A binder for this site on PurS, a subunit of phosphoribosylformylglycinamidine synthase from an unclassified Helicobacter, has to satisfy different kinds of chemistry at once. A helix mixes greasy side chains with polar and acidic ones, while the neighbouring strand offers backbone hydrogen bonds amid charges of both signs.

Target sequence: MIKVKIEVSTREGILDPEAKAIYTALLHIDDKVASLKKSTVFYIDLDVSCVNEANMKAIALCEELLVNLVIQDYKIEVLS

Starting design, a 126-residue nanobody: QVQLQESGGGLVQAGGSLRLSCAASGNDSVLLFMGWYRQAPGKERELVASISVTGYPAYADSVKGRFTISRDNAKNTVYLQMNSLKPEDTAVYYCAANQGVTIIYSPGSEEAYNYWGQGTQVTVSS

This is the structural model for those sequences.
Amino acid sequence: MIKVKIEVSTREGILDPEAKAIYTALLHIDDKVASLKKSTVFYIDLDVSCVNEANMKAIALCEELLVNLVIQDYKIEVLS
Amino acid sequence: QVQLQESGGGLVQAGGSLRLSCAASGNDSVLLFMGWYRQAPGKERELVASISVTGYPAYADSVKGRFTISRDNAKNTVYLQMNSLKPEDTAVYYCAANQGVTIIYSPGSEEAYNYWGQGTQVTVSS
Repeated sequence: MIKVKIEVSTREGILDPEAKAIYTALLHIDDKVASLKKSTVFYIDLDVSCVNEANMKAIALCEELLVNLVIQDYKIEVLS
Repeated sequence: QVQLQESGGGLVQAGGSLRLSCAASGNDSVLLFMGWYRQAPGKERELVASISVTGYPAYADSVKGRFTISRDNAKNTVYLQMNSLKPEDTAVYYCAANQGVTIIYSPGSEEAYNYWGQGTQVTVSS
């Protein structure tokens, strides 16, 4: 069993409407907030025996379901 | 230690074609991402195309429909087929690859790549 962390975020230069709405609301609380960015993090247990296989499966999951590759970036980290 | 060697650059007339190759050596593992960047004189280096270990490609808008990236995982080699070449494609083309503990997918970001080739000149004449 190998654990991976997958962080998904909107690509630089592309509008994230939810982040913009949160940022607008934050300005009503504290007008010194200069910017906001948010990410979605997945913690996944993979039934595999090595790091290379874990990375390949995690990439496939991002490409098939977890990430909209047109507008989003991802980051994969093997946790052990 | 991964070493990247580009080939296939040269001089070609506008409307012509070139095929670039980049072979990786020094590692038995399949590279998770490979790609091509280019740098014209006086400009920042920019993404041309990238391809994941599963074969999923990404392209810069300026080359979509004209360039095709592919890879041969058994040879750890990436190819760039460049068709309908234009003078603005003139640049040094760099091969890049990722073989690390942390994987970053961010097209256009050089941070995602930890190995770089020496570059090959592509010149497109009018």

Numbering runs sequentially along each chain rather than following an antibody scheme, and CDR1, CDR2 and CDR3 are the nanobody's binding loops. Every structure and outcome here is computed, not measured. Each trial mutates the running best, initially the starting design, and is compared with it.

## Trial 1: Tyr56→Glu and Gly100→Arg

The binder's Tyr56, in CDR2, rests against the target's Glu63 and Leu69, while Gly100, in CDR3, grazes target Asn55. Is the variant with Tyr56→Glu and Gly100→Arg predicted to hold the target more tightly?

Result: Seemingly not; its modelled grip loosens greatly. No reliable pose emerges. Acid beside acid and crowding by arginine are both plausible causes, but cannot be separated.

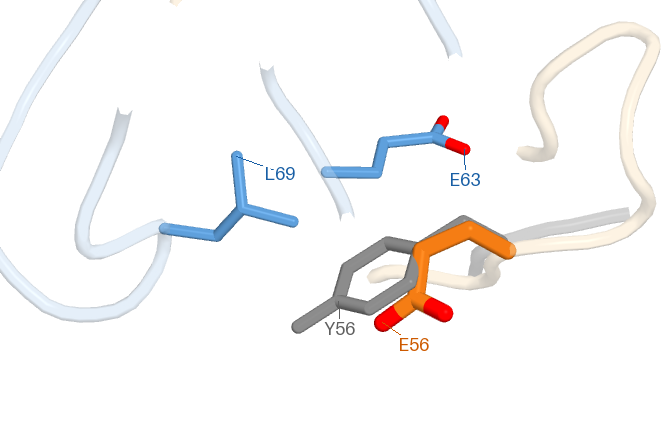
Tyr56→Glu near target Glu63 and Leu69, with the old side chain gray, the new one orange and the target's residues blue. Each close-up shows one of several predicted models, with close polar atoms joined by dashes; some don't hold up in repeat predictions, and the text doesn't count them.

## Trial 2: Phe33→Tyr

In CDR1, Phe33 lies against Ile59 of the target's helix. Is Phe33→Tyr expected to enhance or reduce affinity?

Result: Expected to reduce it. Tyrosine keeps that contact and hydrogen-bonds to target Tyr74, while binder Ser29 meets target Asn52. The new bond may not repay the cost of taking a hydroxyl out of water.

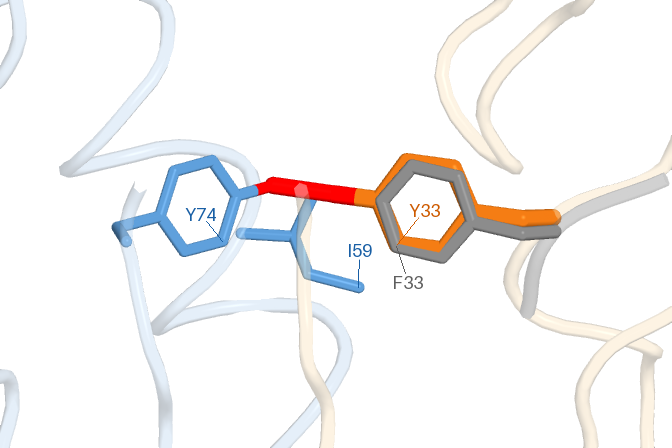
Phe33→Tyr with target Ile59 and Tyr74.

## Trial 3: Gly108→Arg

Gly108, in CDR3, has no lasting contact with the target. Is weaker binding expected from Gly108→Arg?

Result: No; much better binding is predicted, and this becomes the running best. The arginine sits near the target's Arg11, a like charge, which does not explain the gain. Other contacts shift: binder Ile103 trades its packing and backbone bond with target Ile76 for contacts with Lys75 and Glu77, binder Tyr105 leaves target Leu69, and binder Thr54 reaches target Ala60. Replacing a flexible glycine may reseat the loop.

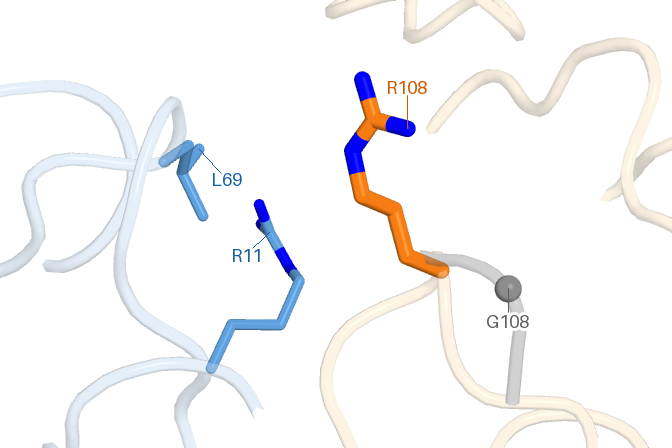
Gly108→Arg with target Arg11 and Leu69, the old binder laid onto the new pose.

## Trial 4: Tyr56→Gly

Tyr56→Gly removes the CDR2 ring that covers the target's Glu63 and Leu69. Does the modelled hold tighten?

Result: Seemingly not; it is predicted to loosen. Glycine only brushes Glu63 and misses Leu69. Binder Ile104 gains contact with target Ile59, apparently too little to replace the ring's broad surface.

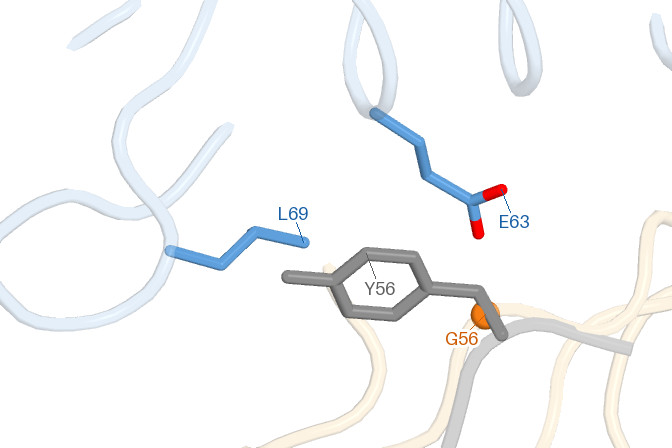
Tyr56→Gly with target Glu63 and Leu69.

## Trial 5: Val101→Gly

Val101, in CDR3, makes no persistent contact with the target. Should Val101→Gly be expected to raise or lower affinity?

Result: Expected to raise it, so the mutation joins the running best. The backbone of Gly101 hydrogen-bonds to target Asn55, and binder Thr102 pairs backbone to backbone with target Val78, although binder Ile103 leaves target Glu77. Shedding the branched side chain probably lets the loop settle along the strand.

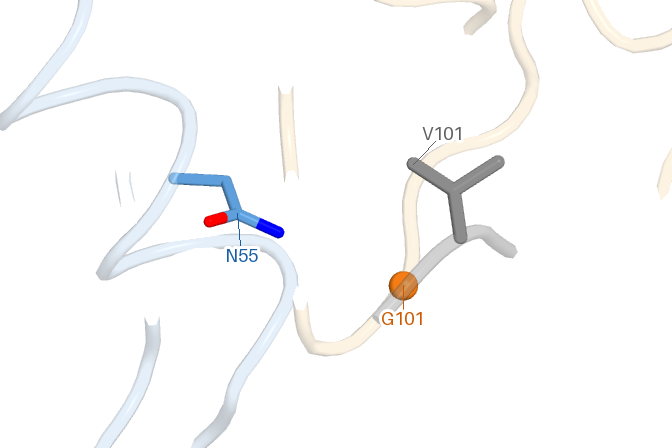
Val101→Gly with target Asn55.

## Trial 6: Leu32→Ser

Leu32, in CDR1, nestles against Asn55 and Ile59 on the target's helix. Would the Leu32→Ser variant be expected to bind less well than the running best?

Result: Yes, weaker binding is predicted. Serine hardly reaches either residue, and is probably too short and polar to cover this partly greasy patch.

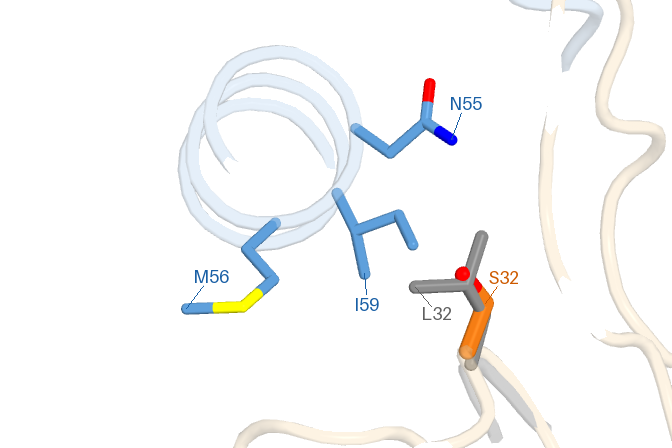
Leu32→Ser with target Asn55, Met56 and Ile59.

## Trial 7: Gly101→His and Thr102→Leu

These CDR3 neighbours bond through their backbones, Gly101 to the target's Asn55 and Thr102 to its Val78. Do Gly101→His and Thr102→Leu together give a firmer predicted grip?

Result: Seemingly not; the predicted grip slackens. The backbone bonds survive and leucine adds packing against target Val51 and Val78, so the contacts leave the decline unexplained. Either larger side chain might strain the loop.

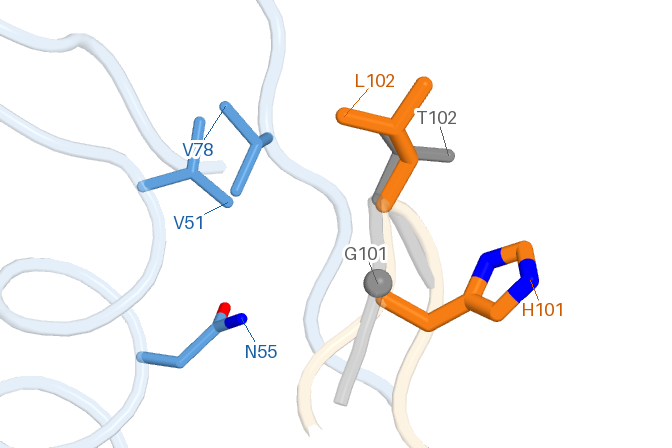
Gly101→His and Thr102→Leu with target Val51, Asn55 and Val78.

## Trial 8: Tyr105→Arg

In the running best, Tyr105 of CDR3 leans on the target's Lys75. Is Tyr105→Arg expected to help or harm affinity?

Result: Expected to harm it. Arginine still touches Lys75 but brings positive charge close to it. A neutral aromatic ring probably suits the lysine's hydrocarbon stem and charged tip better.

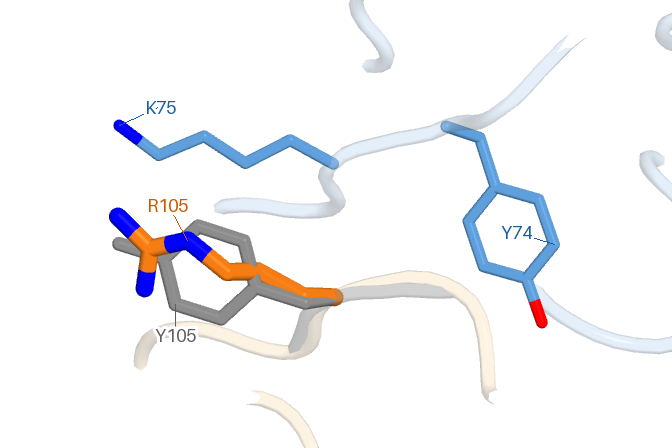
Tyr105→Arg with target Tyr74 and Lys75.

## Trial 9: Ser52→Lys

The binder's Ser52, in CDR2, hydrogen-bonds to the target's Glu63. Would poorer binding be expected with Ser52→Lys?

Result: Yes, far poorer binding is predicted, and no dependable pose is found. Lysine complements glutamate in charge, but may be much too long for a space that serine fits.

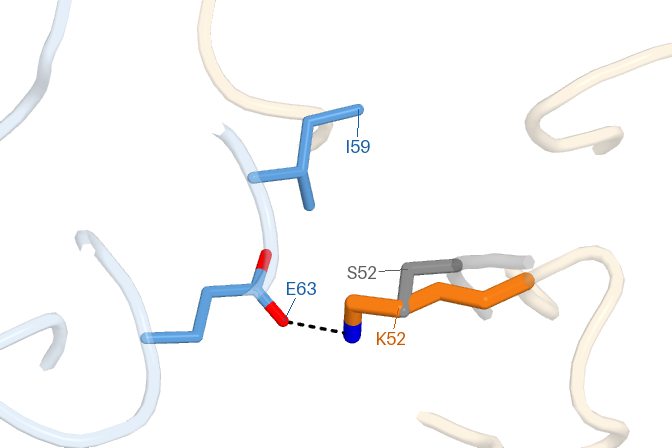
Ser52→Lys with target Ile59 and Glu63.

## Trial 10: Gly100→Ala and Ile104→Val

In CDR3, Gly100 skims the target's Asn55, while Ile104 packs against that residue and pairs with the backbone of target Ile76. With Gly100→Ala and Ile104→Val, is the variant predicted to hold on more tightly?

Result: Seemingly yes; the modelled hold strengthens, and both mutations enter the running best. Alanine packs against target Asn52 and Asn55, while valine gives up Asn55 but keeps the backbone pairing. The added methyl may fill a gap, or the shorter valine may ease crowding; neither can be credited alone.

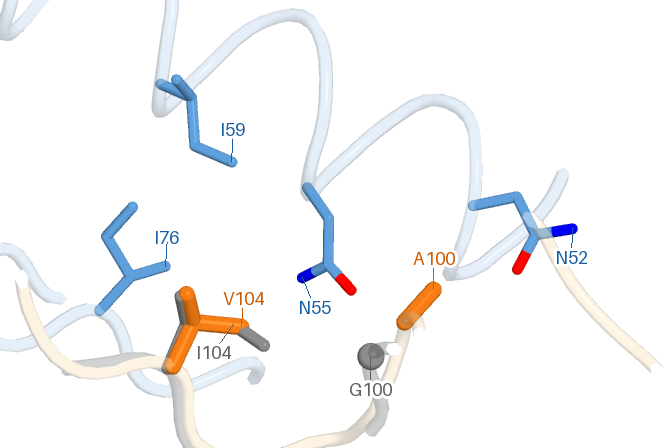
Gly100→Ala and Ile104→Val with target Asn52, Asn55, Ile59 and Ile76.

## Trial 11: Leu32→Ala

Leu32→Ala trims the CDR1 side chain that covers target Asn55 and Ile59 to a methyl group. Is this expected to enhance or reduce affinity?

Result: Expected to reduce it sharply. Alanine only grazes Ile59, and binder Ala100 loses target Asn52. Since nonpolar alanine also falls short, lost bulk, more than polarity, likely explains the serine result too.

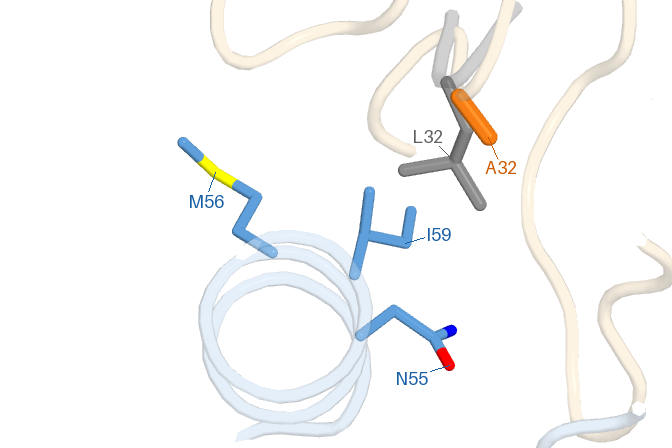
Leu32→Ala with target Asn55, Met56 and Ile59.

## Trial 12: Phe33→Trp and Tyr56→His

The binder's Phe33 sits on target Ile59, and its Tyr56 on target Glu63 and Leu69. Is weaker binding expected after exchanging both rings, with Phe33→Trp and Tyr56→His?

Result: Yes, much weaker binding is predicted. Tryptophan touches target Ile59 and Tyr74, histidine keeps only Glu63, and binder Thr54 slips off target Ala60. One ring may be too large or the other too small; their effects cannot be untangled.

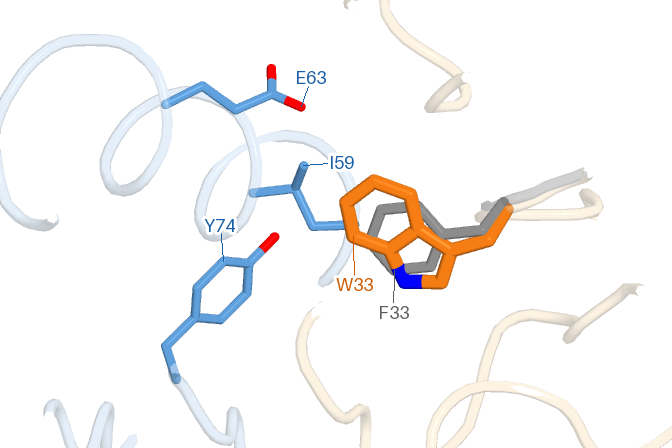
Phe33→Trp with target Ile59, Glu63 and Tyr74.

## Trial 13: Phe33→Arg

Phe33→Arg puts a flexible, charged chain where the CDR1 ring meets target Ile59. Does the predicted grip improve?

Result: Seemingly not; it is predicted to weaken greatly. Arginine finds no stable contact. Although binder Val104 reaches Ile59, binder Thr54, Ala100 and Thr102 lose their links to target Ala60, Asn52 and Val78 respectively. The nonpolar ring probably helps seat the wider interface.

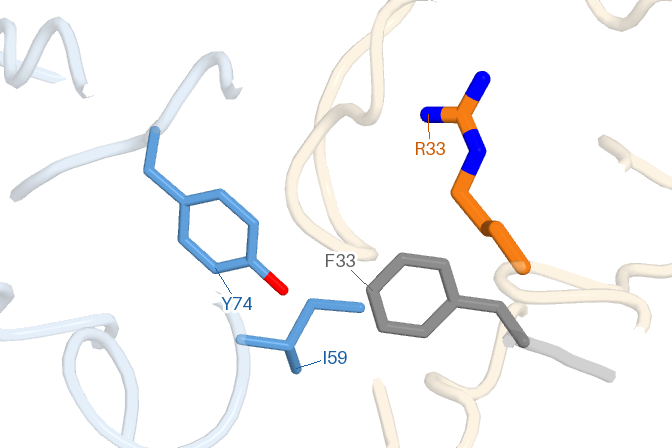
Phe33→Arg with target Ile59 and Tyr74.

## Trial 14: Ser52→Asn

Ser52→Asn replaces the CDR2 hydroxyl bonded to target Glu63 with an amide. Is affinity expected to rise or fall?

Result: Expected to fall steeply. Asparagine keeps the bond, but binder Thr54 loses its own hydrogen bond to Glu63 and its contact with target Ala60, and binder Val30 leaves target Met56. Binder Val104 does gain target Asn55 and Ile59. As with lysine, extra size seems the likely problem, here displacing the neighbours.

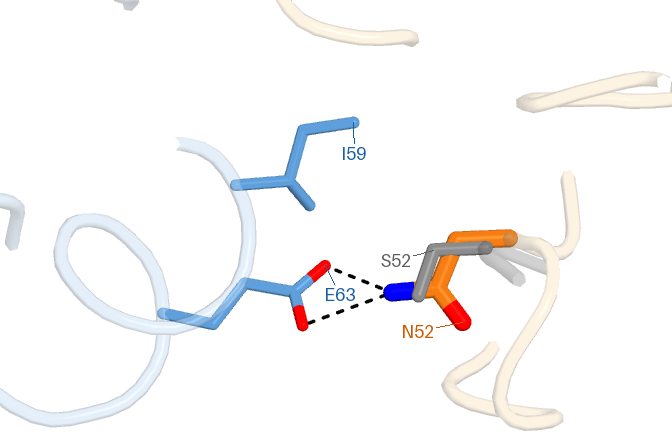
Ser52→Asn with target Ile59 and Glu63.

## Trial 15: Ser106→Val

Ser106, in CDR3, packs against the target's Asp73 and Tyr74, hydrogen-bonding to Asp73 and to the Tyr74 backbone. Would the Ser106→Val variant be expected to bind less well?

Result: Yes, far weaker binding is predicted. Packing and backbone pairing remain, but the hydroxyl's bonds vanish, and binder Thr54 loses target Ala60. Valine probably covers polar groups that it cannot satisfy.

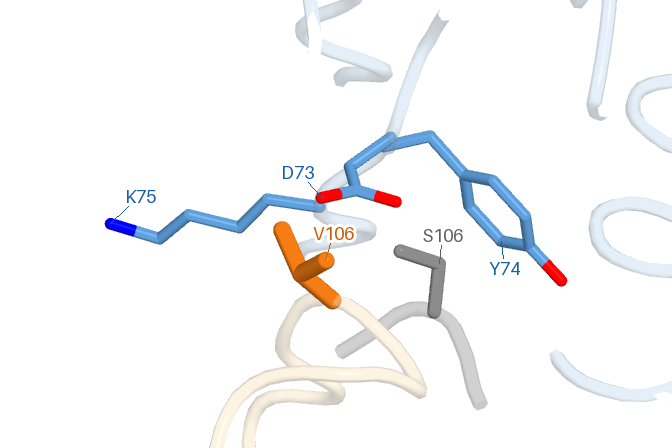
Ser106→Val with target Asp73, Tyr74 and Lys75.

## Trial 16: Ser29→Thr

Ser29, in CDR1, lightly brushes the target's Asn52. Is Ser29→Thr predicted to tighten the hold?

Result: Seemingly not; the modelled hold stays similar, and the running best stands. Threonine packs against Asn52, while binder Thr54 loses target Ala60. This peripheral contact appears to matter little.

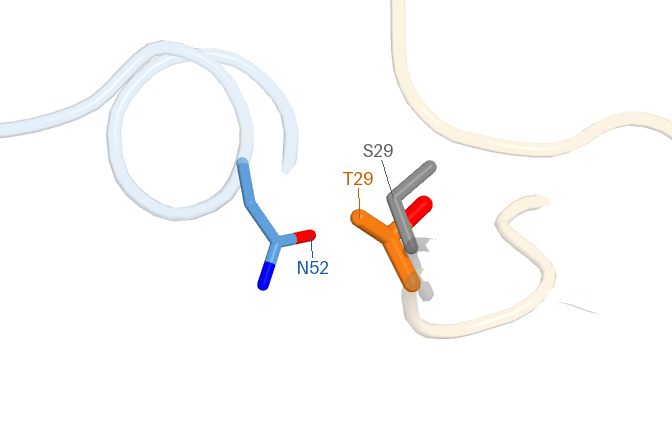
Ser29→Thr with target Asn52.

## Trial 17: Leu32→Ile

Leu32→Ile moves the branch point of the CDR1 side chain lying on target Asn55 and Ile59. Is it expected to enhance or reduce affinity?

Result: Expected to do neither, so leucine stays. Isoleucine retains Ile59 but not Asn55, and binder Val104 gains packing against target Ile76. Hydrophobic bulk over Ile59 seems to count more than exact shape.

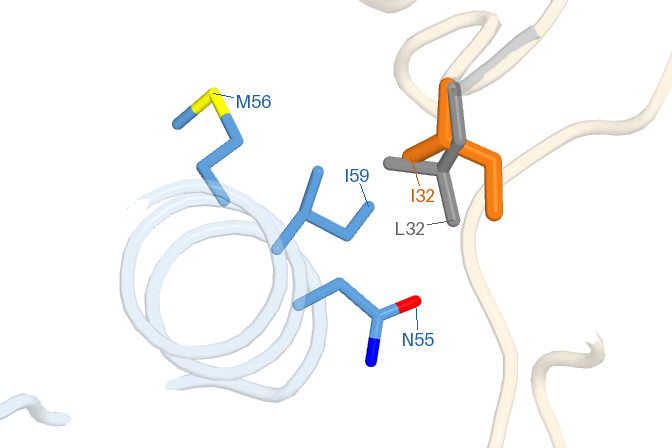
Leu32→Ile with target Asn55, Met56 and Ile59.

## Trial 18: Tyr56→Arg and Arg108→Glu

The binder's Tyr56 covers target Glu63 and Leu69, and its Arg108 now packs against target Arg11 despite their like charges. Is weaker binding expected from Tyr56→Arg with Arg108→Glu?

Result: Yes, weaker binding is predicted. Arg56 keeps the ring's partners, and Glu108 forms a salt bridge with Arg11 but also nears the target's negative Asp73. That repulsion or the loss of the ring could outweigh the bridge; neither mutation is tested alone.

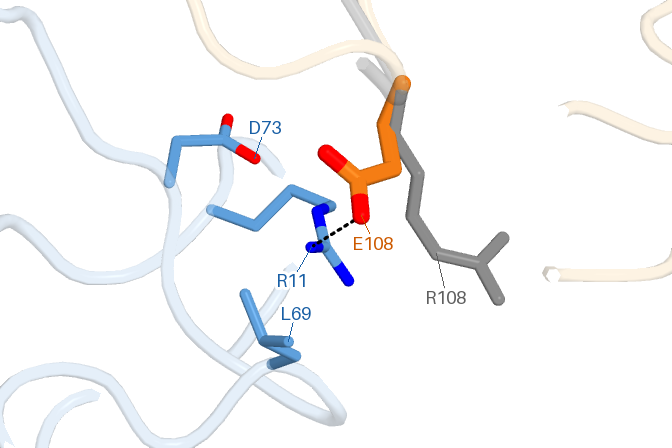
Arg108→Glu with target Arg11, Leu69 and Asp73.

## Trial 19: Thr102→Ser

Thr102, in CDR3, pairs with the backbone of target Val78. Does Thr102→Ser give a tighter predicted grip?

Result: Seemingly not; the computed grip is about the same, and threonine stays. The pairing persists, suggesting that the backbone does the work here.

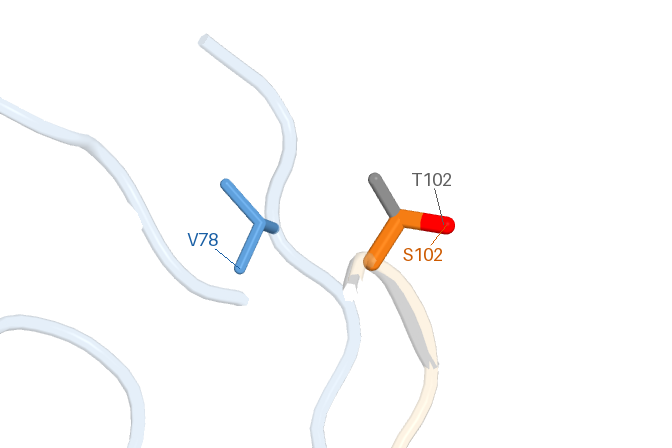
Thr102→Ser with target Val78.

## What this target wants from a binder

The overall best comes from trial 10. It carries Gly100→Ala, Val101→Gly, Ile104→Val and Gly108→Arg, all in CDR3, and is predicted to bind far better than the starting design, with a confidently modelled interface.

Final design: QVQLQESGGGLVQAGGSLRLSCAASGNDSVLLFMGWYRQAPGKERELVASISVTGYPAYADSVKGRFTISRDNAKNTVYLQMNSLKPEDTAVYYCAANQAGTIVYSPRSEEAYNYWGQGTQVTVSS

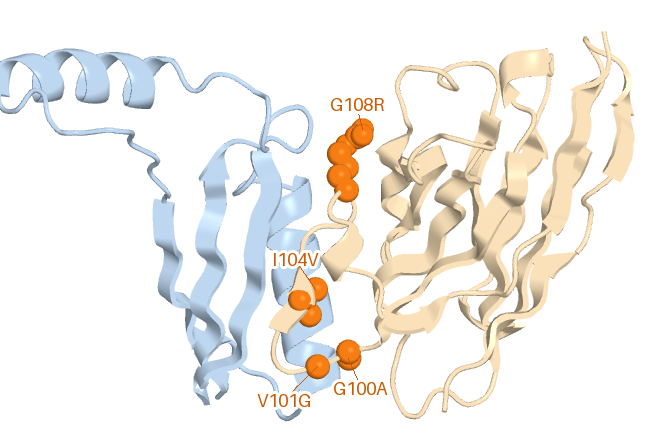
The whole final complex, with the target pale blue, the binder pale orange and side chains that differ from the start as orange spheres.

On the helix, the predictions favor hydrophobic cover for target Ile59: leucine or isoleucine at binder position 32, and phenylalanine at 33. Around target Glu63 they favor the small hydroxyl donors Ser52 and Thr54 of the binder, with its Tyr56 extending to target Leu69.

Along the strand, they favor a CDR3 whose positions 102, 104 and 106 pair with the backbones of target Val78, Ile76 and Tyr74. Small residues suit binder positions 100 to 102, tyrosine at 105 suits target Lys75, and serine at 106 supplies a hydroxyl for target Asp73. Arginine is favored over glycine at binder position 108, though its contacts do not show why.

The predictions argue against shrinking binder positions 32 or 56, adding polarity at 33, enlarging 52, putting positive charge at 105 or removing the hydroxyl at 106. On this surface, an added hydrogen bond or salt bridge does not by itself ensure better predicted binding.